Designing a minibinder for a winged helix DNA-binding protein

The target is a winged helix DNA-binding protein from Bacillota: MDKRQLRDRLTASLSRLYEGEAFACLAEFLQGEICALYHLSQSCGAGMNPSTLSEKLRVSRSRITATLSALRRKGFVTLKGSEDDRRRVWVTLTPEGAEFLRRKQQKVEEYFDRLVEGLGEANVMDLIRLIDLSTQIVGA

The starting binder, our first baseline, is: SEELRRELRRFQRALAAGTLARDDFRDLFRAVEEADDDEEGDRLKDEAVAALILGFIQKVADYFSLRSQ

This is the structural model for those sequences.
């Protein structure tokens, strides 16, 4: 198989990985609504003001306000205080939000567990080696 | 090829900044699928697959870094 054929097969395989539910769930954790829910879950019920959330998610204040509005409409967070003064607003996670987060996190982890069990140690070690090599070749 | 070049550069900038989003992957995959198989397109596809691999690695690492906090 020549290099063009190998590249095309690799790209097709990566595209199928992208389309998978596990990657979709993983990507959601790293941005937007689910990432906000995750950080709120780490506050152990104490809540968090929008300024702290914007810093943790590395997004603007206006972006976090939009995200929190969407989460509130879905019933995943509760906001207390004035919408006119961000310093007076506290955000807490609802039981429904916590369960949604738990289900999303569980799906990602189930996918990784099945992958490791199905591949076995030898193949996982080979995958790690190839990832490390790839990073050195193109990322250095 | 112009579309693929544009999407590849956008993806690479987001990768370097650590700000890759799901849409960045979608857009680059689509641009690769739609690109011509001429010499330039072929070279750009090589770069795109490398960038996609690094992007997946980065997102997995980001997820576990978040979990470890």
């Amino acid at each position: 198989m020549d290099k063009r054929q190998l590249r095309d097969r690799l790209t097709a395989s990566l595209s199928r990985l992208y389309e998978g539910e596990a990657f979709a769930c993983l990507a959601e954790f790293l941005q937007g609504e689910i990432c906000a829910l995750y950080h709120l879950s780490q506050s152990c019920g104490a809540g968090m003001n929008p300024s702290t959330l914007s810093e943790k998610l590395r997004v603007s204040r206006s972006r976090i306000t939009a995200t929190l509005s969407a989460l509130r409409r879905k019933g995943f967070v509760t906001l207390k205080g004035s919408e006119d003064d961000r310093r007076r607003v506290w955000v807490t996670l609802t039981p429904e939000g916590a369960e949604f987060l738990r289900r999303k996190q569980q799906k990602v982890e189930e996918y990784f567990d099945r992958l490791v069990e199905g591949l076995g140690e030898a193949n996982v070690m080979d995958l790690i080696r190839l990832i490390d090599l790839s990073t050195q070749i193109v990322g250095a | 090829s112009e579309e693929l070049r544009r999407e590849l550069r956008r993806f690479q900038r987001a990768l370097a900044a650590g700000t890759l989003a799901r849409d960045d992957f979608r857009d680059l995959f689509r641009a690769v699928e739609e690109a011509d198989d001429d010499e330039e397109g072929d070279r750009l596809k090589d770069e795109a697959v490398a960038a996609l691999i690094l992007g997946f690695i980065q997102k997995v690492a980001d997820y576990f870094s978040l979990r470890s906090q």

Every structure and outcome here is a computational prediction, and none comes from an assay.

1. Q: How is binding predicted to change with tryptophan in place of the binder's Lys45, tyrosine in place of Ile57 and leucine in place of Asp62? A: It is greatly impaired. The original residues meet target Arg7, Ile131 and Leu30, respectively. The candidate has no reliable bound structure, so no single mutation can be blamed.

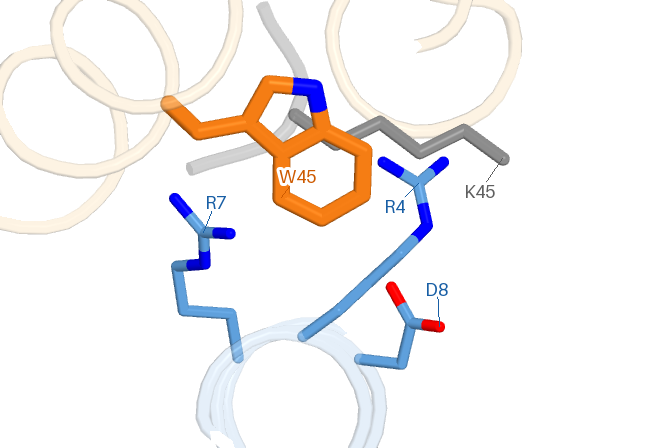
Tryptophan (orange) replaces Lys45 (gray) near target Arg4, Arg7 and Asp8 (blue). Each close-up shows one of several predicted models, with close polar atoms joined by dashes; the text goes by what most predictions agree on, which may be fewer bonds.

2. Q: With leucine in place of Phe29, glutamine in place of Leu54 and isoleucine in place of Arg67, how does predicted binding compare with the baseline? A: It is comparable, and the baseline stays. Leu29 still touches target Leu14, Ser15 and Tyr18, and Gln54 still meets Val138. Ile67 trades a salt bridge with target Glu109 for contact with Tyr38, while a new bridge from binder Asp46 to target Lys3 may compensate.

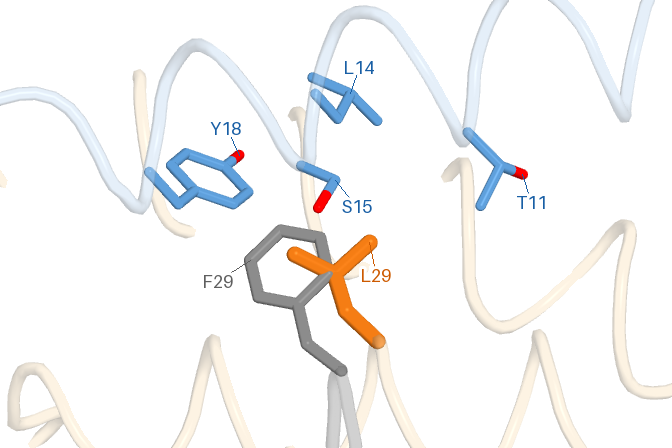
Leucine replaces Phe29 near target Leu14, Ser15 and Tyr18.

3. Q: Does tyrosine in place of Phe56, with leucine in place of Gln69, strengthen predicted binding? A: No, it weakens sharply, with no credible complex. Binder Gln69 is peripheral, whereas Phe56 nestles among target Leu14, Leu17, Tyr18 and Phe23. A hydroxyl may suit that greasy patch poorly.

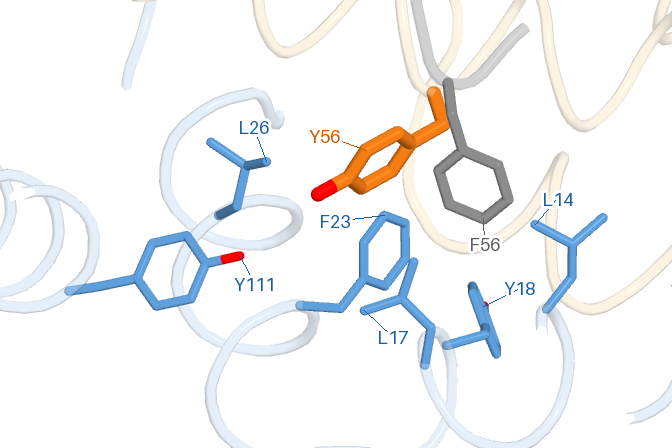
Tyrosine replaces Phe56 near target Leu14, Leu17, Tyr18 and Phe23.

4. Q: Is predicted binding lower or higher with lysine in place of Arg22, isoleucine in place of Phe29 and histidine in place of Arg67? A: Much lower, with no dependable placement. At stake are contacts around target Tyr18 and the bridge to Glu109, though candidate 2 shows that bridge can be spared.

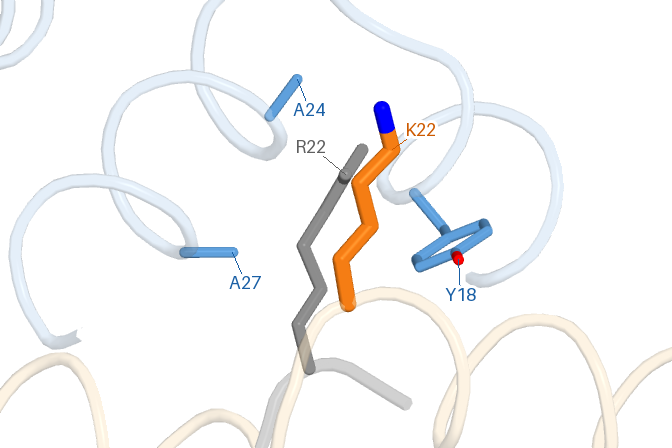
Lysine replaces Arg22 near target Tyr18, Ala24 and Ala27.

5. Q: Threonine in place of Asp42: keep, cut or indifferent? A: Cut; predicted binding worsens greatly, and the complex becomes uncertain. Binder Asp42 forms salt bridges with target Arg4 and Arg7. Neutral threonine cannot, which suggests the negative charge matters.

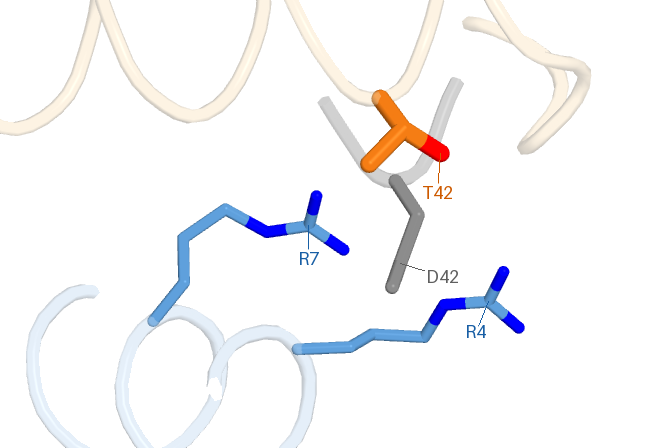
Threonine replaces Asp42 near target Arg4 and Arg7.

6. Q: Would glutamine in place of Arg26, leucine in place of Lys45 and isoleucine in place of Phe64 disrupt predicted binding? A: Yes, severely; no trustworthy arrangement emerges. The original residues touch target Tyr18, Arg7 and Phe112, respectively. Removing the like charge beside Arg7 looks attractive, but any benefit is hidden in this combination.

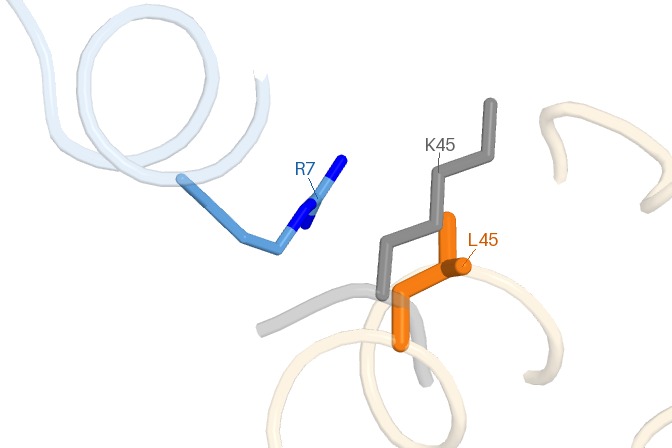
Leucine replaces Lys45 near target Arg7.

7. Q: What is the predicted outcome of histidine in place of Phe29, lysine in place of Asp37 and glycine in place of Ala50? A: Badly impaired binding, without a settled complex. Histidine brings polarity toward target Leu14, lysine brings positive charge toward Arg4, and glycine removes the methyl touching Val138. Any could contribute.

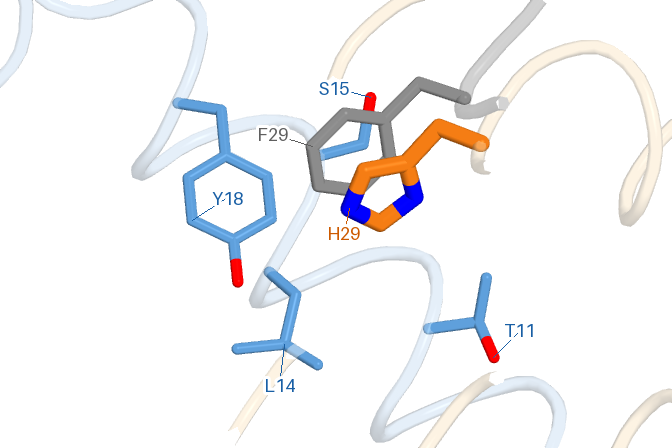
Histidine replaces Phe29 near target Leu14, Ser15 and Tyr18.

8. Q: With tyrosine in place of Val49, how does the candidate compare with the baseline? A: It is predicted to bind far worse, and cannot be positioned reliably. Binder Val49 fits against target Arg7 and Leu10, where a large ring probably lacks room.

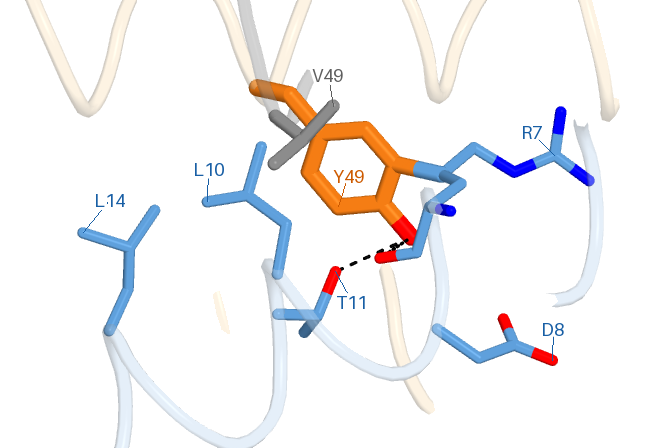
Tyrosine replaces Val49 near target Arg7, Leu10 and Thr11.

9. Q: Does methionine in place of Phe25, with glutamine in place of Phe56, bring stronger predicted binding? A: No, far weaker, with no convincing bound structure. Both binder rings lie against target Tyr18 and Phe23, so losing them together plausibly dismantles an aromatic cluster.

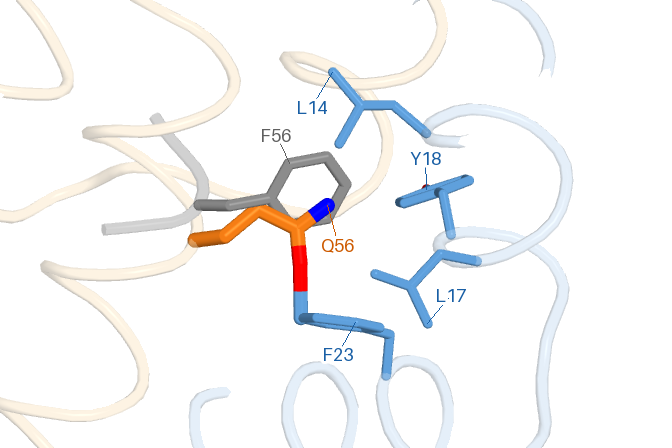
Glutamine replaces Phe56 near target Leu14, Leu17, Tyr18 and Phe23.

10. Q: Is predicted binding lower or higher with isoleucine in place of Val32? A: Higher, and this becomes the baseline. Valine only grazes target Thr11, while isoleucine rests against it. The extra carbon appears to fill a small gap.

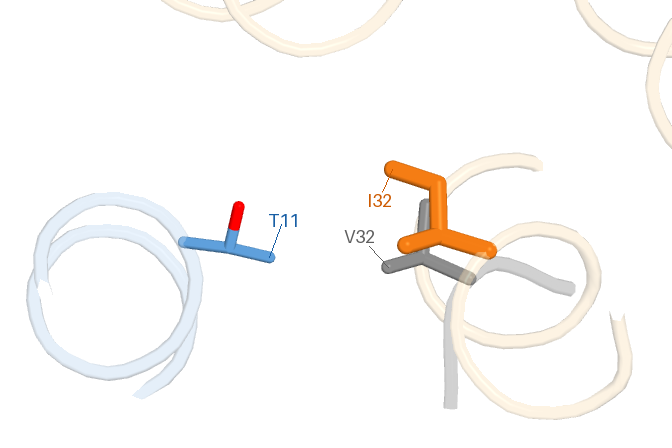
Isoleucine replaces Val32 near target Thr11.

11. Q: Valine in place of Asp42: keep, cut or indifferent? A: Cut; predicted binding worsens. Valine loses the bridges to target Arg4 and Arg7 and the backbone hydrogen bond with Arg7. Binder Asp37 now pairs with Arg7, apparently an incomplete substitute.

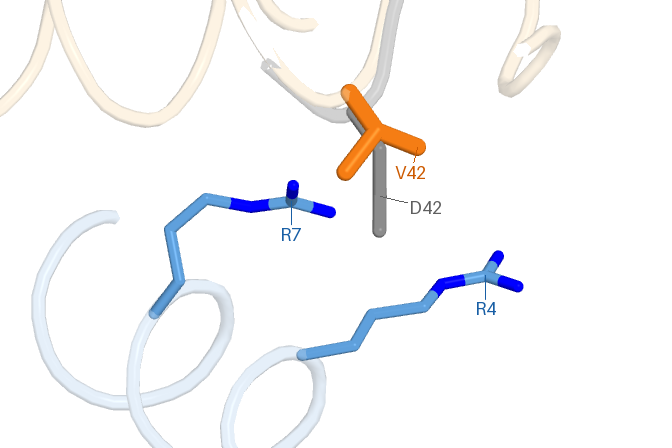
Valine replaces Asp42 near target Arg4 and Arg7.

12. Q: Would glutamate in place of Asp42, with phenylalanine in place of Lys59, disrupt predicted binding? A: No, it greatly enhances it, and both carry forward. Glu42 preserves both salt bridges and also leans against target Arg4. Phe59 keeps lysine's contacts with target Phe23 and Leu30 and adds Ala27, a nonpolar surface that should suit a ring. Their separate contributions are unknown.

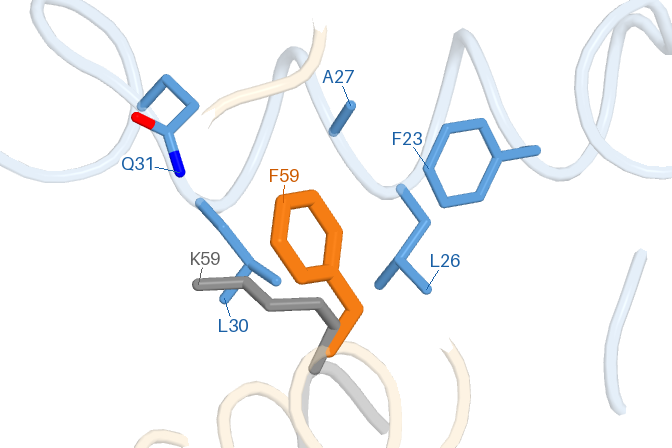
Phenylalanine replaces Lys59 near target Phe23, Leu26, Ala27 and Leu30.

13. Q: How is binding predicted to change with arginine in place of Gly18, glutamine in place of Asp62 and aspartate in place of Ser65? A: It improves, and all three join the baseline. Arg18, in a binder loop, lies against target Arg58 despite their like charges. Gln62 still touches target Leu30, now without a charge, and position 65 makes no lasting contact before or after. These contacts do not clearly explain the gain.

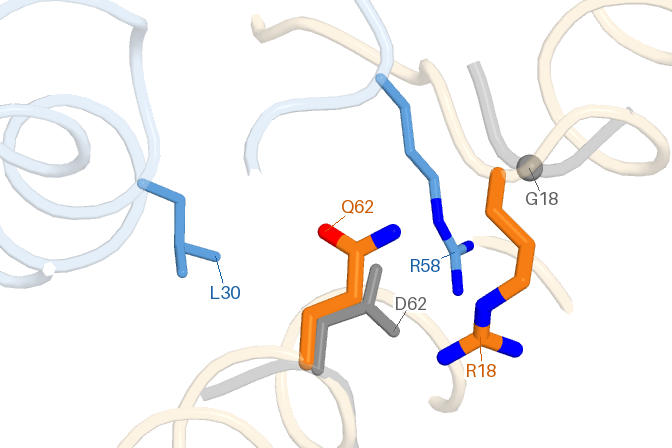
Glutamine replaces Asp62 and arginine replaces Gly18, shown with target Leu30 and Arg58.

14. Q: With proline in place of Leu20, leucine in place of Phe59 and alanine in place of Phe64, how does predicted binding compare? A: It is worse than the baseline. Leu59 keeps the ring's partners, and Pro20 loses only a faint touch on target Gln31. However, binder positions 64 and 60 both lose target Phe112, and binder Tyr63 loses its hydrogen bond to Glu109. Loosening there may explain the decline.

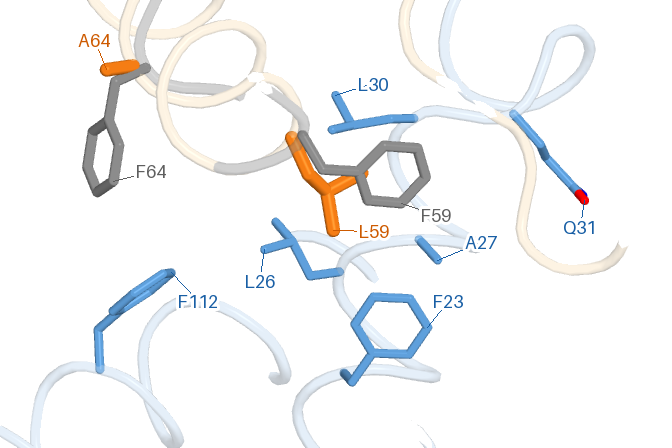
Leucine replaces Phe59 and alanine replaces Phe64, shown with target Phe23, Leu30 and Phe112.

15. Q: Does valine in place of Ile32, with glutamate in place of Leu52, strengthen predicted binding? A: No, it weakens greatly. Valine undoes the closer fit to target Thr11. Leu52 only brushes target Leu14; Glu52 gains a backbone hydrogen bond with Tyr18, but binder Arg22 and Arg26 lose that ring, and binder Phe29 loses Leu14. A charge may unsettle this largely nonpolar patch.

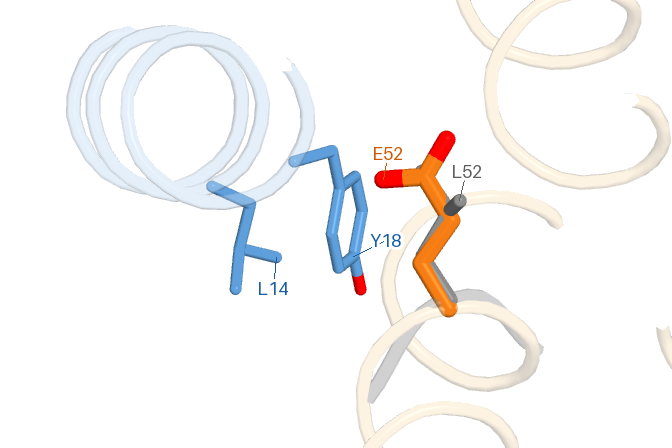
Glutamate replaces Leu52 near target Leu14 and Tyr18.

16. Q: Is predicted binding lower or higher with isoleucine in place of Arg22? A: Lower. Isoleucine keeps target Tyr18 and Ala27 but exchanges Ala24 for Phe23. Farther away, binder Tyr63 and Arg67 fit less closely against target Glu109. Arginine's reach may help seat the binder, though the local contacts leave this unclear.

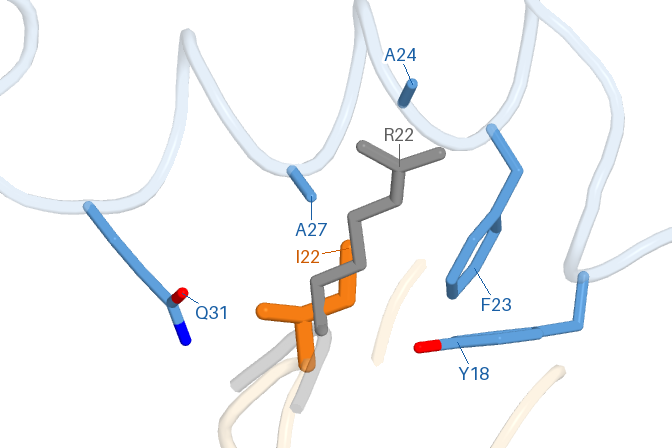
Isoleucine replaces Arg22 near target Tyr18, Phe23, Ala24 and Ala27.

17. Q: Isoleucine in place of Val49, methionine in place of Leu54 and tyrosine in place of Ile57: keep, cut or indifferent? A: Cut; predicted binding falls steeply. The new residues add contacts with target Thr11, Thr135 and Ser134, respectively. Yet binder Val60 leaves target Phe112, and Tyr63 loosens against Glu109. The added bulk may prop the binder's third helix away from the target.

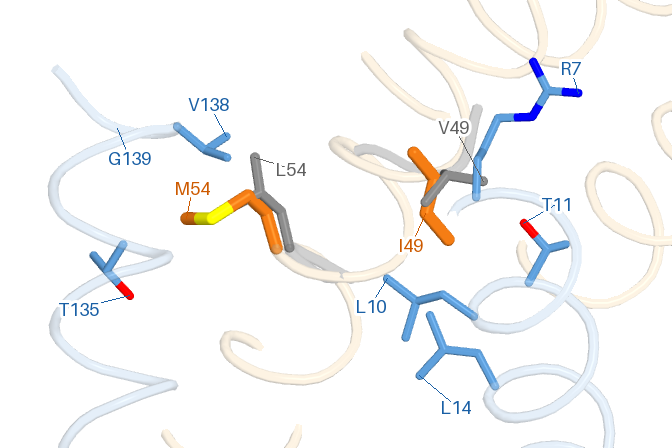
Isoleucine replaces Val49 and methionine replaces Leu54, shown with target Leu10, Thr11, Thr135 and Val138.

18. Q: Would leucine in place of Ala21, glutamate in place of Arg22 and tyrosine in place of Phe29 disrupt predicted binding? A: Yes, heavily, leaving no reliable complex. Ala21 only skims target Gln31, but the other two border target Tyr18. The reversed charge or the added hydroxyl could disturb that region.

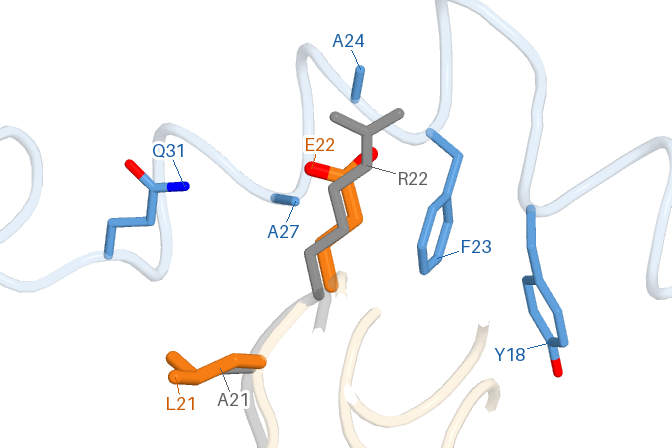
Glutamate replaces Arg22 and leucine replaces Ala21 near target Tyr18, Ala27 and Gln31.

The best design is candidate 13, carrying Arg18, Ile32, Glu42, Phe59, Gln62 and Asp65. It has a confidently modelled interface and is predicted to bind far better than the starting binder: SEELRRELRRFQRALAARTLARDDFRDLFRAIEEADDDEEGERLKDEAVAALILGFIQFVAQYFDLRSQ

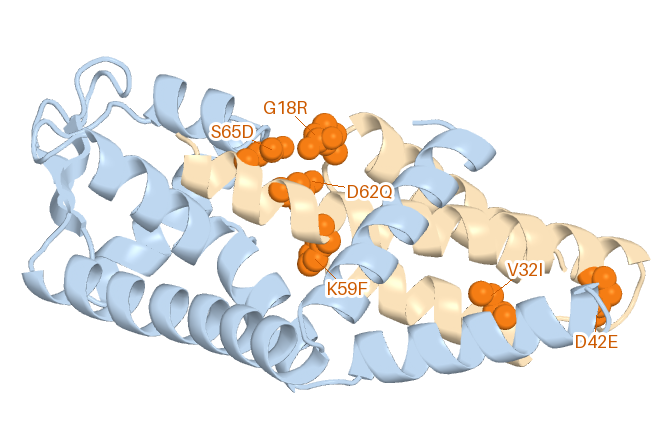
The final complex shows the target in pale blue, the binder in pale orange and the mutated side chains as orange spheres.

What does this target want? The predictions favor a hydrophobic center, with binder Phe25, Phe29, Phe56 and Phe59 covering the surface from target Leu14 and Tyr18 to Phe23 and Leu30, and Arg22 alongside. They favor an acidic residue at binder position 42 facing target Arg4 and Arg7, isoleucine at 32 against Thr11, and compact valine at 49. Toward the binder's end, the favored arrangement holds Val60, Tyr63 and Phe64 against target Phe112, with Tyr63 hydrogen-bonded to Glu109.

The predictions disfavor threonine or valine at binder position 42, isoleucine at 22 and tyrosine at 49. Less certainly, because these mutations come in groups, they disfavor more polar side chains at 29, 52 and 56, and extra bulk at 57. A new local contact seems to help only when the rest of the interface stays seated.